Client: The target is an AraC-type DNA-binding domain from Eubacteriales: MSRPYLSAKFSREAGISLTDFILKQKTEEAKRLLRCSDKSAAAISSYLGFSSQSHFSRVFRKYSGKTPAGYRDKYQR

The starting design is a 93-residue minibinder: SELPKHIRGPIPALTAAGINPSMSFDEIIEVAAKVILKQLEKVKKAGVPEKKYEEYLGFFIAVLFESAKIAGIKLSPEQEEKAVKVFKERYKQ

What is the site like?

Consultant: It is mostly helical. The target's Leu6, Phe10, Leu18, Phe21, Ile22 and Leu23 form a hydrophobic surface, bordered by Arg3, Lys9, Lys26 and a loop from Gly49 to Ser51. The binder meets it mainly with its first and third helices. All structures and effects on binding here are computed estimates, not measurements.

Client: Every substitution is in the binder, and each mutant is compared with the best so far, the working design. Is aspartate in place of Ile70 stronger, weaker or no different?

Consultant: Much weaker, by prediction. Ile70, in the third helix, rests against the target's Ile22, Leu23, Lys26 and Phe50, with a backbone hydrogen bond to Ser51. The mutant has no reliable bound structure, probably because burying a charge there is costly.

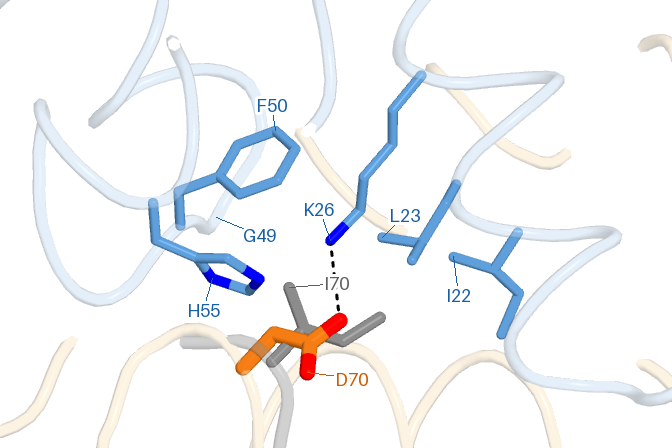
Aspartate in place of Ile70 near the target's Leu23 and Phe50, with the old side chain gray, the new one orange and target residues blue. Dashes in these pictures mark polar contacts in a single prediction; the text counts only contacts that most of the models share.

Client: With phenylalanine in place of Ile70, would binding suffer?

Consultant: Yes, it is expected to. The ring keeps the target's Leu23, Lys26 and Phe50 but loses Ile22 and the Ser51 bond. The binder's Ala71 also loses its backbone bond to target Gly49, so the extra bulk may disturb the fit against that loop.

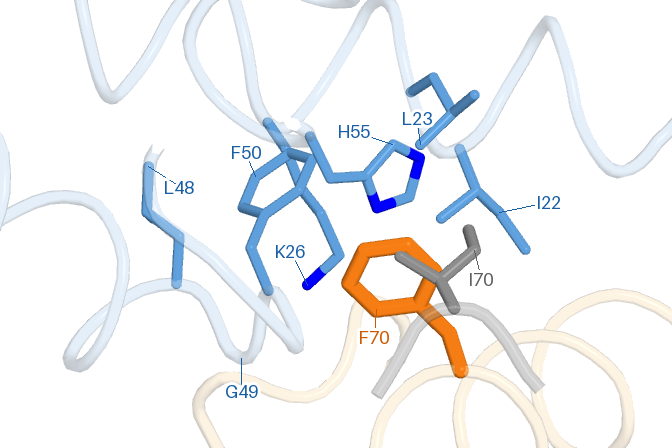
Phenylalanine in place of Ile70, with the target's Leu23, Gly49 and Phe50.

Client: Does phenylalanine in place of Pro4 impair binding?

Consultant: No, predicted binding improves, and this becomes the working design. Pro4, in the first helix, has no lasting target contact, whereas the ring lies against the target's Phe10, Ala14 and Phe21. The binder's Ile7 also gains both phenylalanines. Covering this aromatic patch likely explains the improvement.

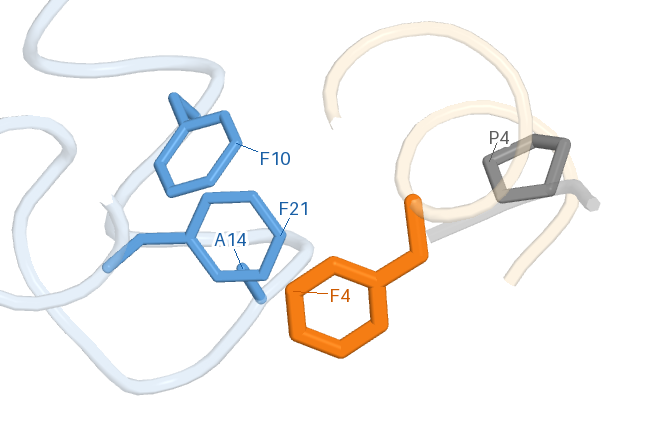
Phenylalanine in place of Pro4 by the target's Phe10, Ala14 and Phe21, with the old binder laid onto the new pose.

Client: Do aspartate in place of Thr15 and leucine in place of Ala62 together improve binding?

Consultant: Yes, modelled binding goes up, and both join Phe4 in the working design. Asp15 keeps threonine's contact with target Leu48 and adds a salt bridge to Lys26. Ala62 only grazes target Leu18, while leucine reaches Arg3, Leu6 and Leu18. Either substitution, or both, could be responsible.

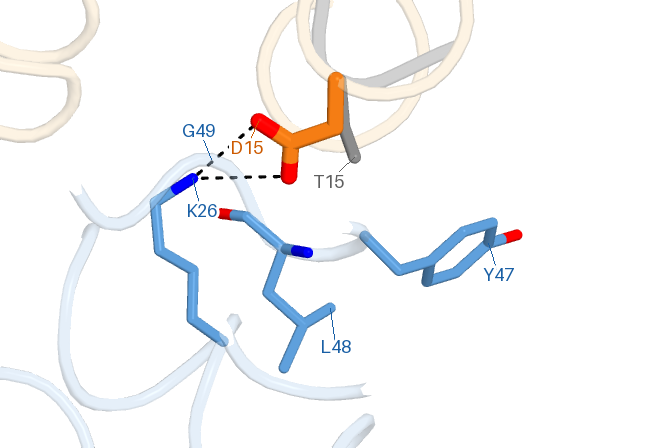
Aspartate in place of Thr15, with the target's Lys26 and Leu48.

Client: Where does glutamate in place of Ser67 land relative to the working design?

Consultant: Below it, in the predictions. Ser67 just brushes target Gly49, and glutamate forms a salt bridge with Lys26. But the binder's Leu3, Arg8 and Ile11 lose contact with the target's Phe10, Gln25 and Phe21, respectively, which may outweigh the new pairing.

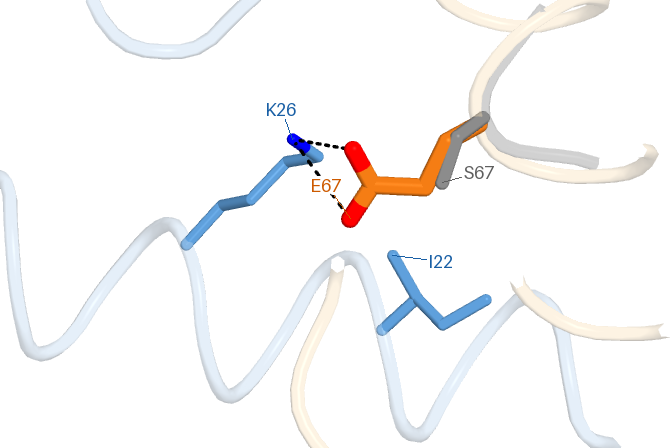
Glutamate in place of Ser67, with the target's Ile22 and Lys26.

Client: How does a mutant fare with leucine in place of Ile70 and leucine in place of Lys88?

Consultant: It is predicted to fare worse. Leu70 keeps isoleucine's partners, and position 88 goes from no stable contact to grazing target Met1. The binder's Phe4 loses target Phe10, and Glu55 sits near the like-charged target Glu13. Neither substitution can be singled out.

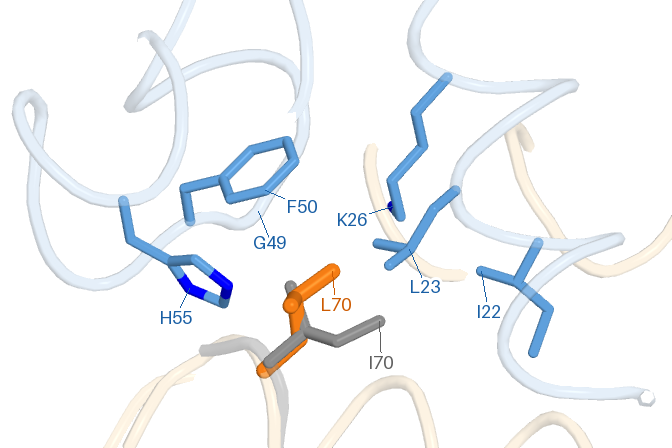
Leucine in place of Ile70, with the target's Leu23, Lys26 and Phe50.

Client: Stronger, weaker or unchanged: glutamate in place of Ser67 with leucine in place of Ile70?

Consultant: Much weaker, as computed. Glu67 again pairs with target Lys26 and Leu70 retains the old contacts, but the binder's Ile11 leaves the target's Phe21 and Ile22. The drop exceeds that for Glu67 alone, suggesting that leucine's different branching adds a cost.

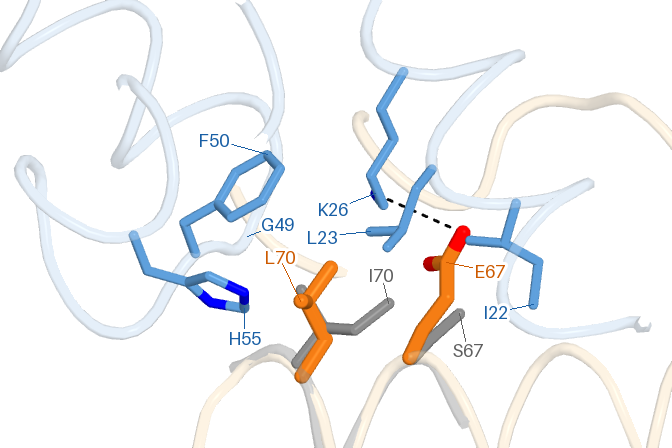
Leucine in place of Ile70 and glutamate in place of Ser67, near the target's Lys26 and Phe50.

Client: Would binding suffer with glutamate in place of Gly58 and glutamate in place of Ser67?

Consultant: Yes, the prediction is that it would. Gly58, in the third helix, hardly reaches target Leu6. The glutamates form salt bridges with the target's Arg3 and Lys26, respectively, yet the binder's Phe4 and Ile7 both lose target Phe21. Charge pairing seems a poor trade for that packing.

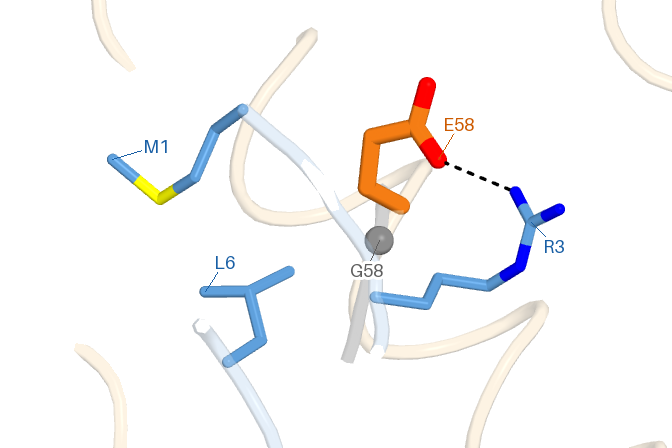
Glutamate in place of Gly58, with the target's Met1, Arg3 and Leu6.

Client: Does arginine in place of Pro12, with glutamate in place of Gly58, impair binding?

Consultant: No, predicted binding is left about intact, and the working design stays. Neither residue at position 12 holds a target contact. Here Glu58 leans on target Leu6 without bridging to Arg3, and the binder's Phe4 keeps its partners.

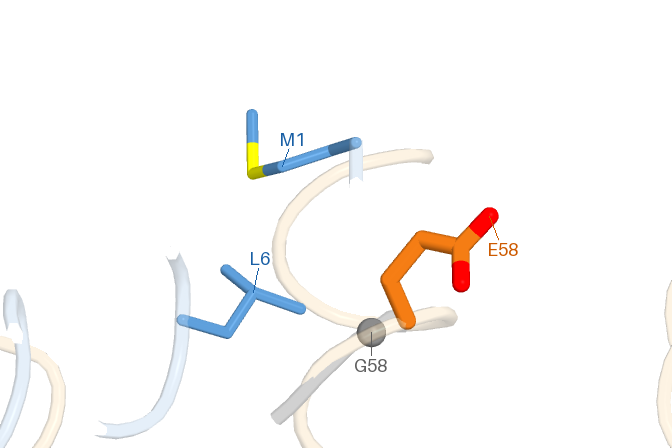
Glutamate in place of Gly58, with the target's Met1 and Leu6.

Client: Does glutamate in place of Gly58, with leucine in place of Ile70, bind better?

Consultant: No, it is expected to bind far worse. Glu58 bridges to target Arg3, while Leu70 shifts toward Thr19 and Ile22, giving up Lys26, Phe50 and Ser51. The binder's Phe4 loses the target's Ala14 and Phe21, so both ends of the interface appear disturbed.

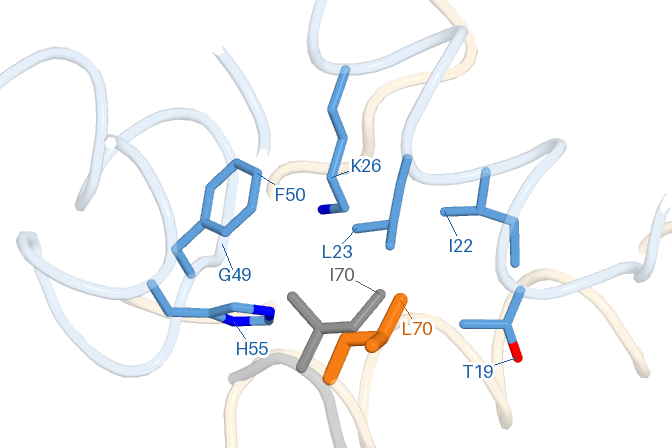
Leucine in place of Ile70, with the target's Thr19, Ile22, Leu23 and Phe50.

Client: Where does leucine in place of Phe59 land?

Consultant: On par in the predictions, so it is not adopted. Phe59, in the third helix, touches the target's Leu6, Lys9 and Phe10. Leucine keeps only Leu6, suggesting the ring's other contacts add little.

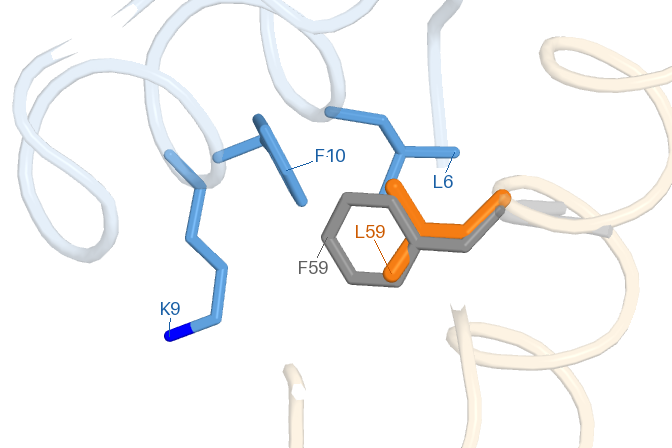
Leucine in place of Phe59, with the target's Leu6, Lys9 and Phe10.

Client: Briefly, how does proline in place of Asp15 fare?

Consultant: Its computed binding is worse. Proline touches the target's Leu48 and Gly49 but cannot form the Lys26 salt bridge. That loss may matter, though proline could also distort the first helix, where Arg8 loses target Gln25.

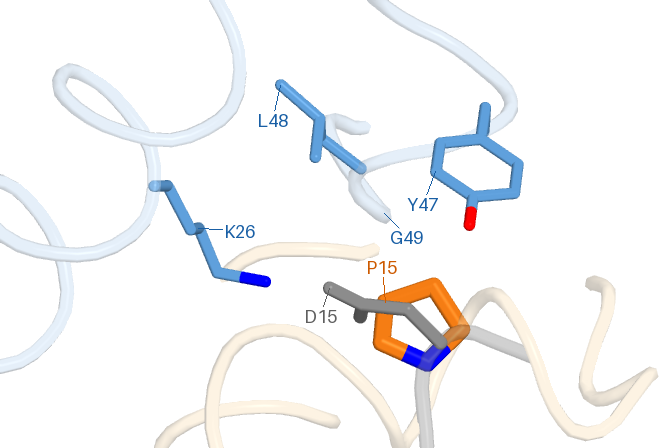
Proline in place of Asp15, with the target's Lys26, Leu48 and Gly49.

Client: Is glutamate in place of Gly58, on its own, stronger, weaker or no different?

Consultant: It is predicted to be much weaker. The light touch on target Leu6 gives way to the Arg3 salt bridge, and the binder's Phe4 loses the target's Ala14 and Phe21. Whenever this bridge forms, Phe4 leaves Phe21, so it may pull the binder out of position. The contacts don't explain why adding Arg12 avoids this.

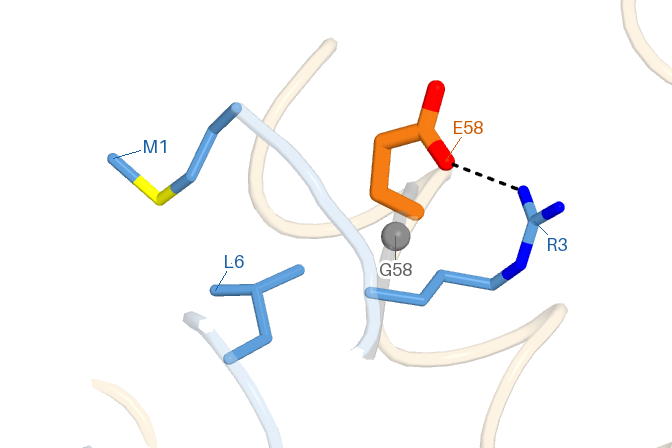
Glutamate in place of Gly58, with the target's Met1, Arg3 and Leu6.

Client: Would binding suffer with lysine in place of Arg8 and alanine in place of Val63?

Consultant: Yes, modelled binding suffers. Arg8 lies against the target's Phe21 and Gln25 and hydrogen-bonds to the latter, while lysine only skims them. Alanine, like valine, contacts target Leu18. The lost hydrogen bond is a plausible cause, but the smaller alanine may contribute.

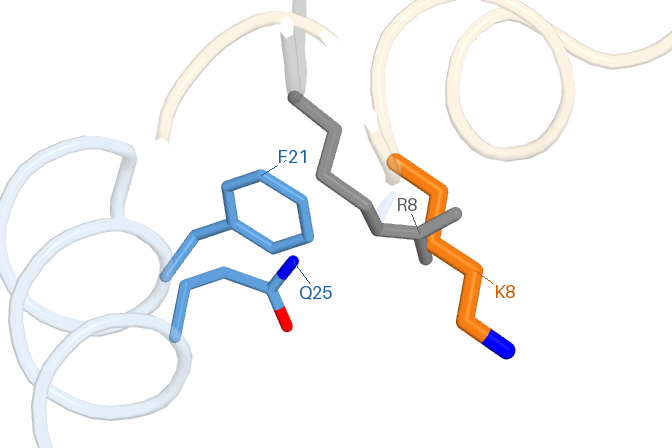
Lysine in place of Arg8, with the target's Phe21 and Gln25.

Client: Do serine in place of Phe65 and glutamate in place of Ile70 impair binding?

Consultant: Yes, severely, by prediction. No dependable complex emerges. The substitutions remove the ring that lies against target Arg3 and put a charge at the position facing Leu23 and Phe50. The latter echoes Asp70, but either could do harm.

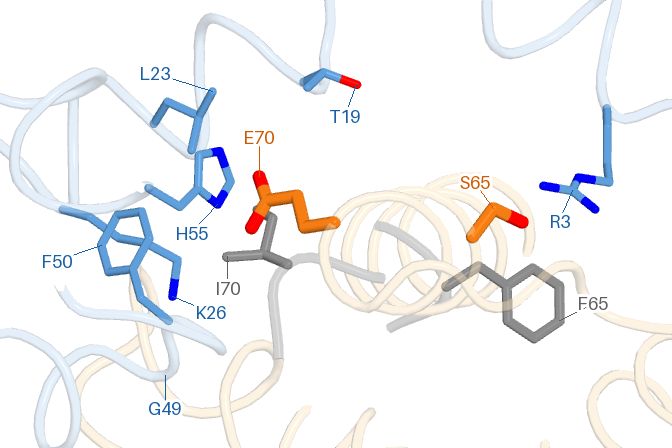
Glutamate in place of Ile70 and serine in place of Phe65, laid onto the earlier pose near the target's Arg3, Leu23 and Phe50.

Client: Does tyrosine in place of Phe59 improve binding?

Consultant: No, expected binding stays about the same, and Phe59 remains. Tyrosine keeps the target's Leu6 and Phe10 but loses Lys9, which pairs with the binder's Glu55. As with leucine, the position looks tolerant.

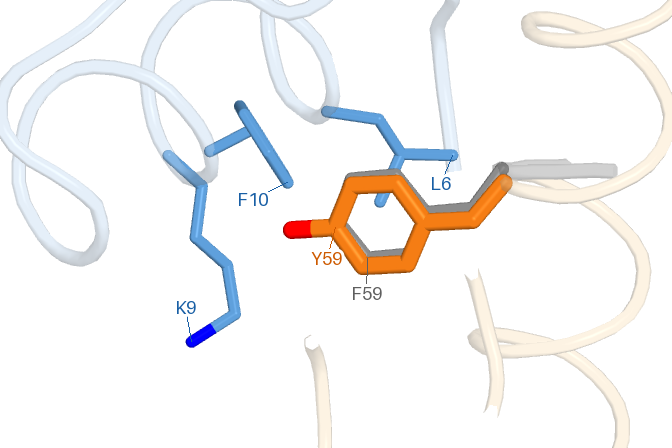
Tyrosine in place of Phe59, with the target's Leu6, Lys9 and Phe10.

Client: Where does glutamine in place of Phe65 land?

Consultant: Far below the working design, as modelled. Phe65, in the third helix, packs against target Arg3, which glutamine scarcely reaches. The binder's Arg8, Ile11 and Asp15 lose contacts too. Aromatic faces suit arginine, and this one may help seat the whole binder.

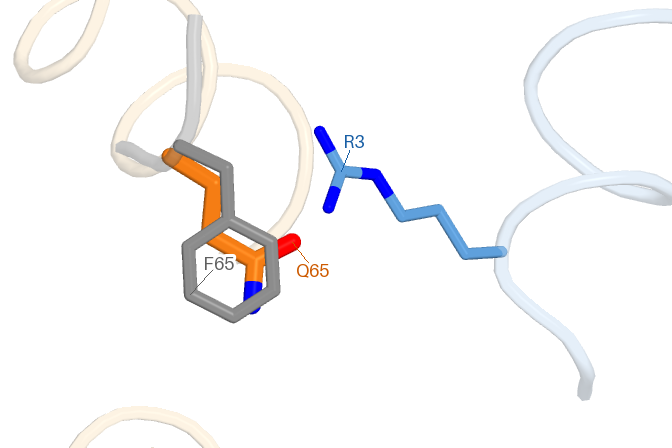
Glutamine in place of Phe65, with the target's Arg3.

Client: How does a mutant fare with glutamate in place of Asp15 and arginine in place of Glu55?

Consultant: Far worse, according to the prediction. Glu15 loses the target's Lys26 and Leu48 and only brushes Tyr47. Glu55 touches the target's Met1 and Lys9, whereas arginine loses Met1 and sets a positive charge beside that lysine. Both changes look unfavorable, and their shares are unknown.

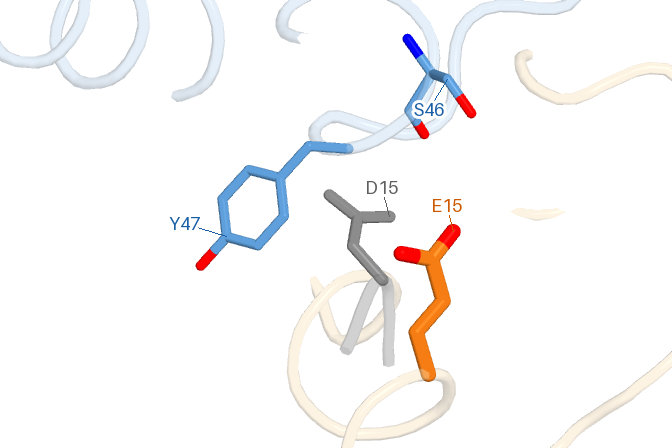
Glutamate in place of Asp15 by the target's Ser46 and Tyr47, with the old binder laid onto the new pose.

Client: Stronger, weaker or unchanged: arginine in place of Glu66?

Consultant: Much weaker in the predictions, with no trustworthy bound arrangement. Glu66, in the third helix, hydrogen-bonds to target Thr19 and rests on Ile22. Arginine probably fits poorly there, and it brings positive charge to a site already bordered by it.

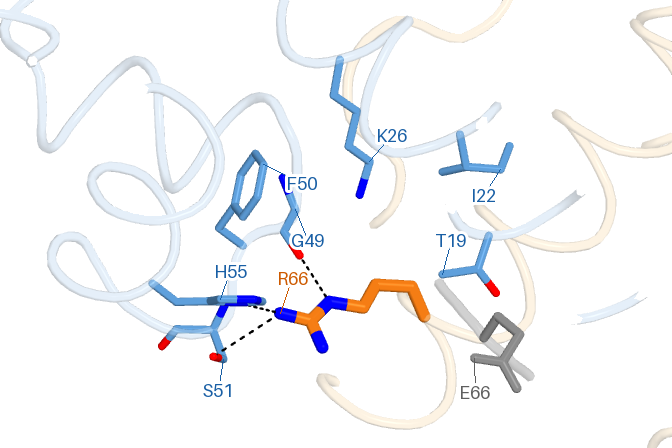
Arginine in place of Glu66, with the target's Thr19, Ile22 and Lys26.

Client: Which design is best overall?

Consultant: The one carrying Phe4, Asp15 and Leu62. It has a confidently modelled interface and is predicted to bind far better than the start: SELFKHIRGPIPALDAAGINPSMSFDEIIEVAAKVILKQLEKVKKAGVPEKKYEEYLGFFILVLFESAKIAGIKLSPEQEEKAVKVFKERYKQ

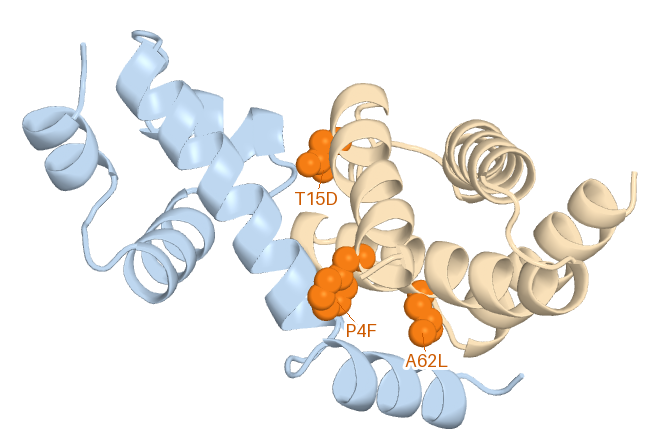
The final complex, with the target pale blue, the binder pale orange and side chains that differ from the start as orange spheres.

Client: What does this target want from a binder?

Consultant: The predictions favor hydrophobic cover over its Phe10 and Phe21, supplied by an aromatic ring at binder position 4 alongside Ile7 and Ile11. On the third helix, they favor isoleucine at 70 against the target's Leu23 and Phe50, phenylalanine at 65 against Arg3, and glutamate at 66 bonding to Thr19.

Aspartate at binder position 15, pairing with target Lys26, and leucine at 62, reaching Leu6 and Leu18, are favored as a pair. Arginine at 8 and glutamate at 55 seem worth keeping, though neither is changed alone. Position 59 accepts phenylalanine, tyrosine or leucine.

The predictions argue against acids or a bulky ring at binder position 70, glutamine at 65, arginine at 66 and proline at 15. They also discourage added glutamates at 58 or 67, whose salt bridges come with lost packing on the target's aromatic patch.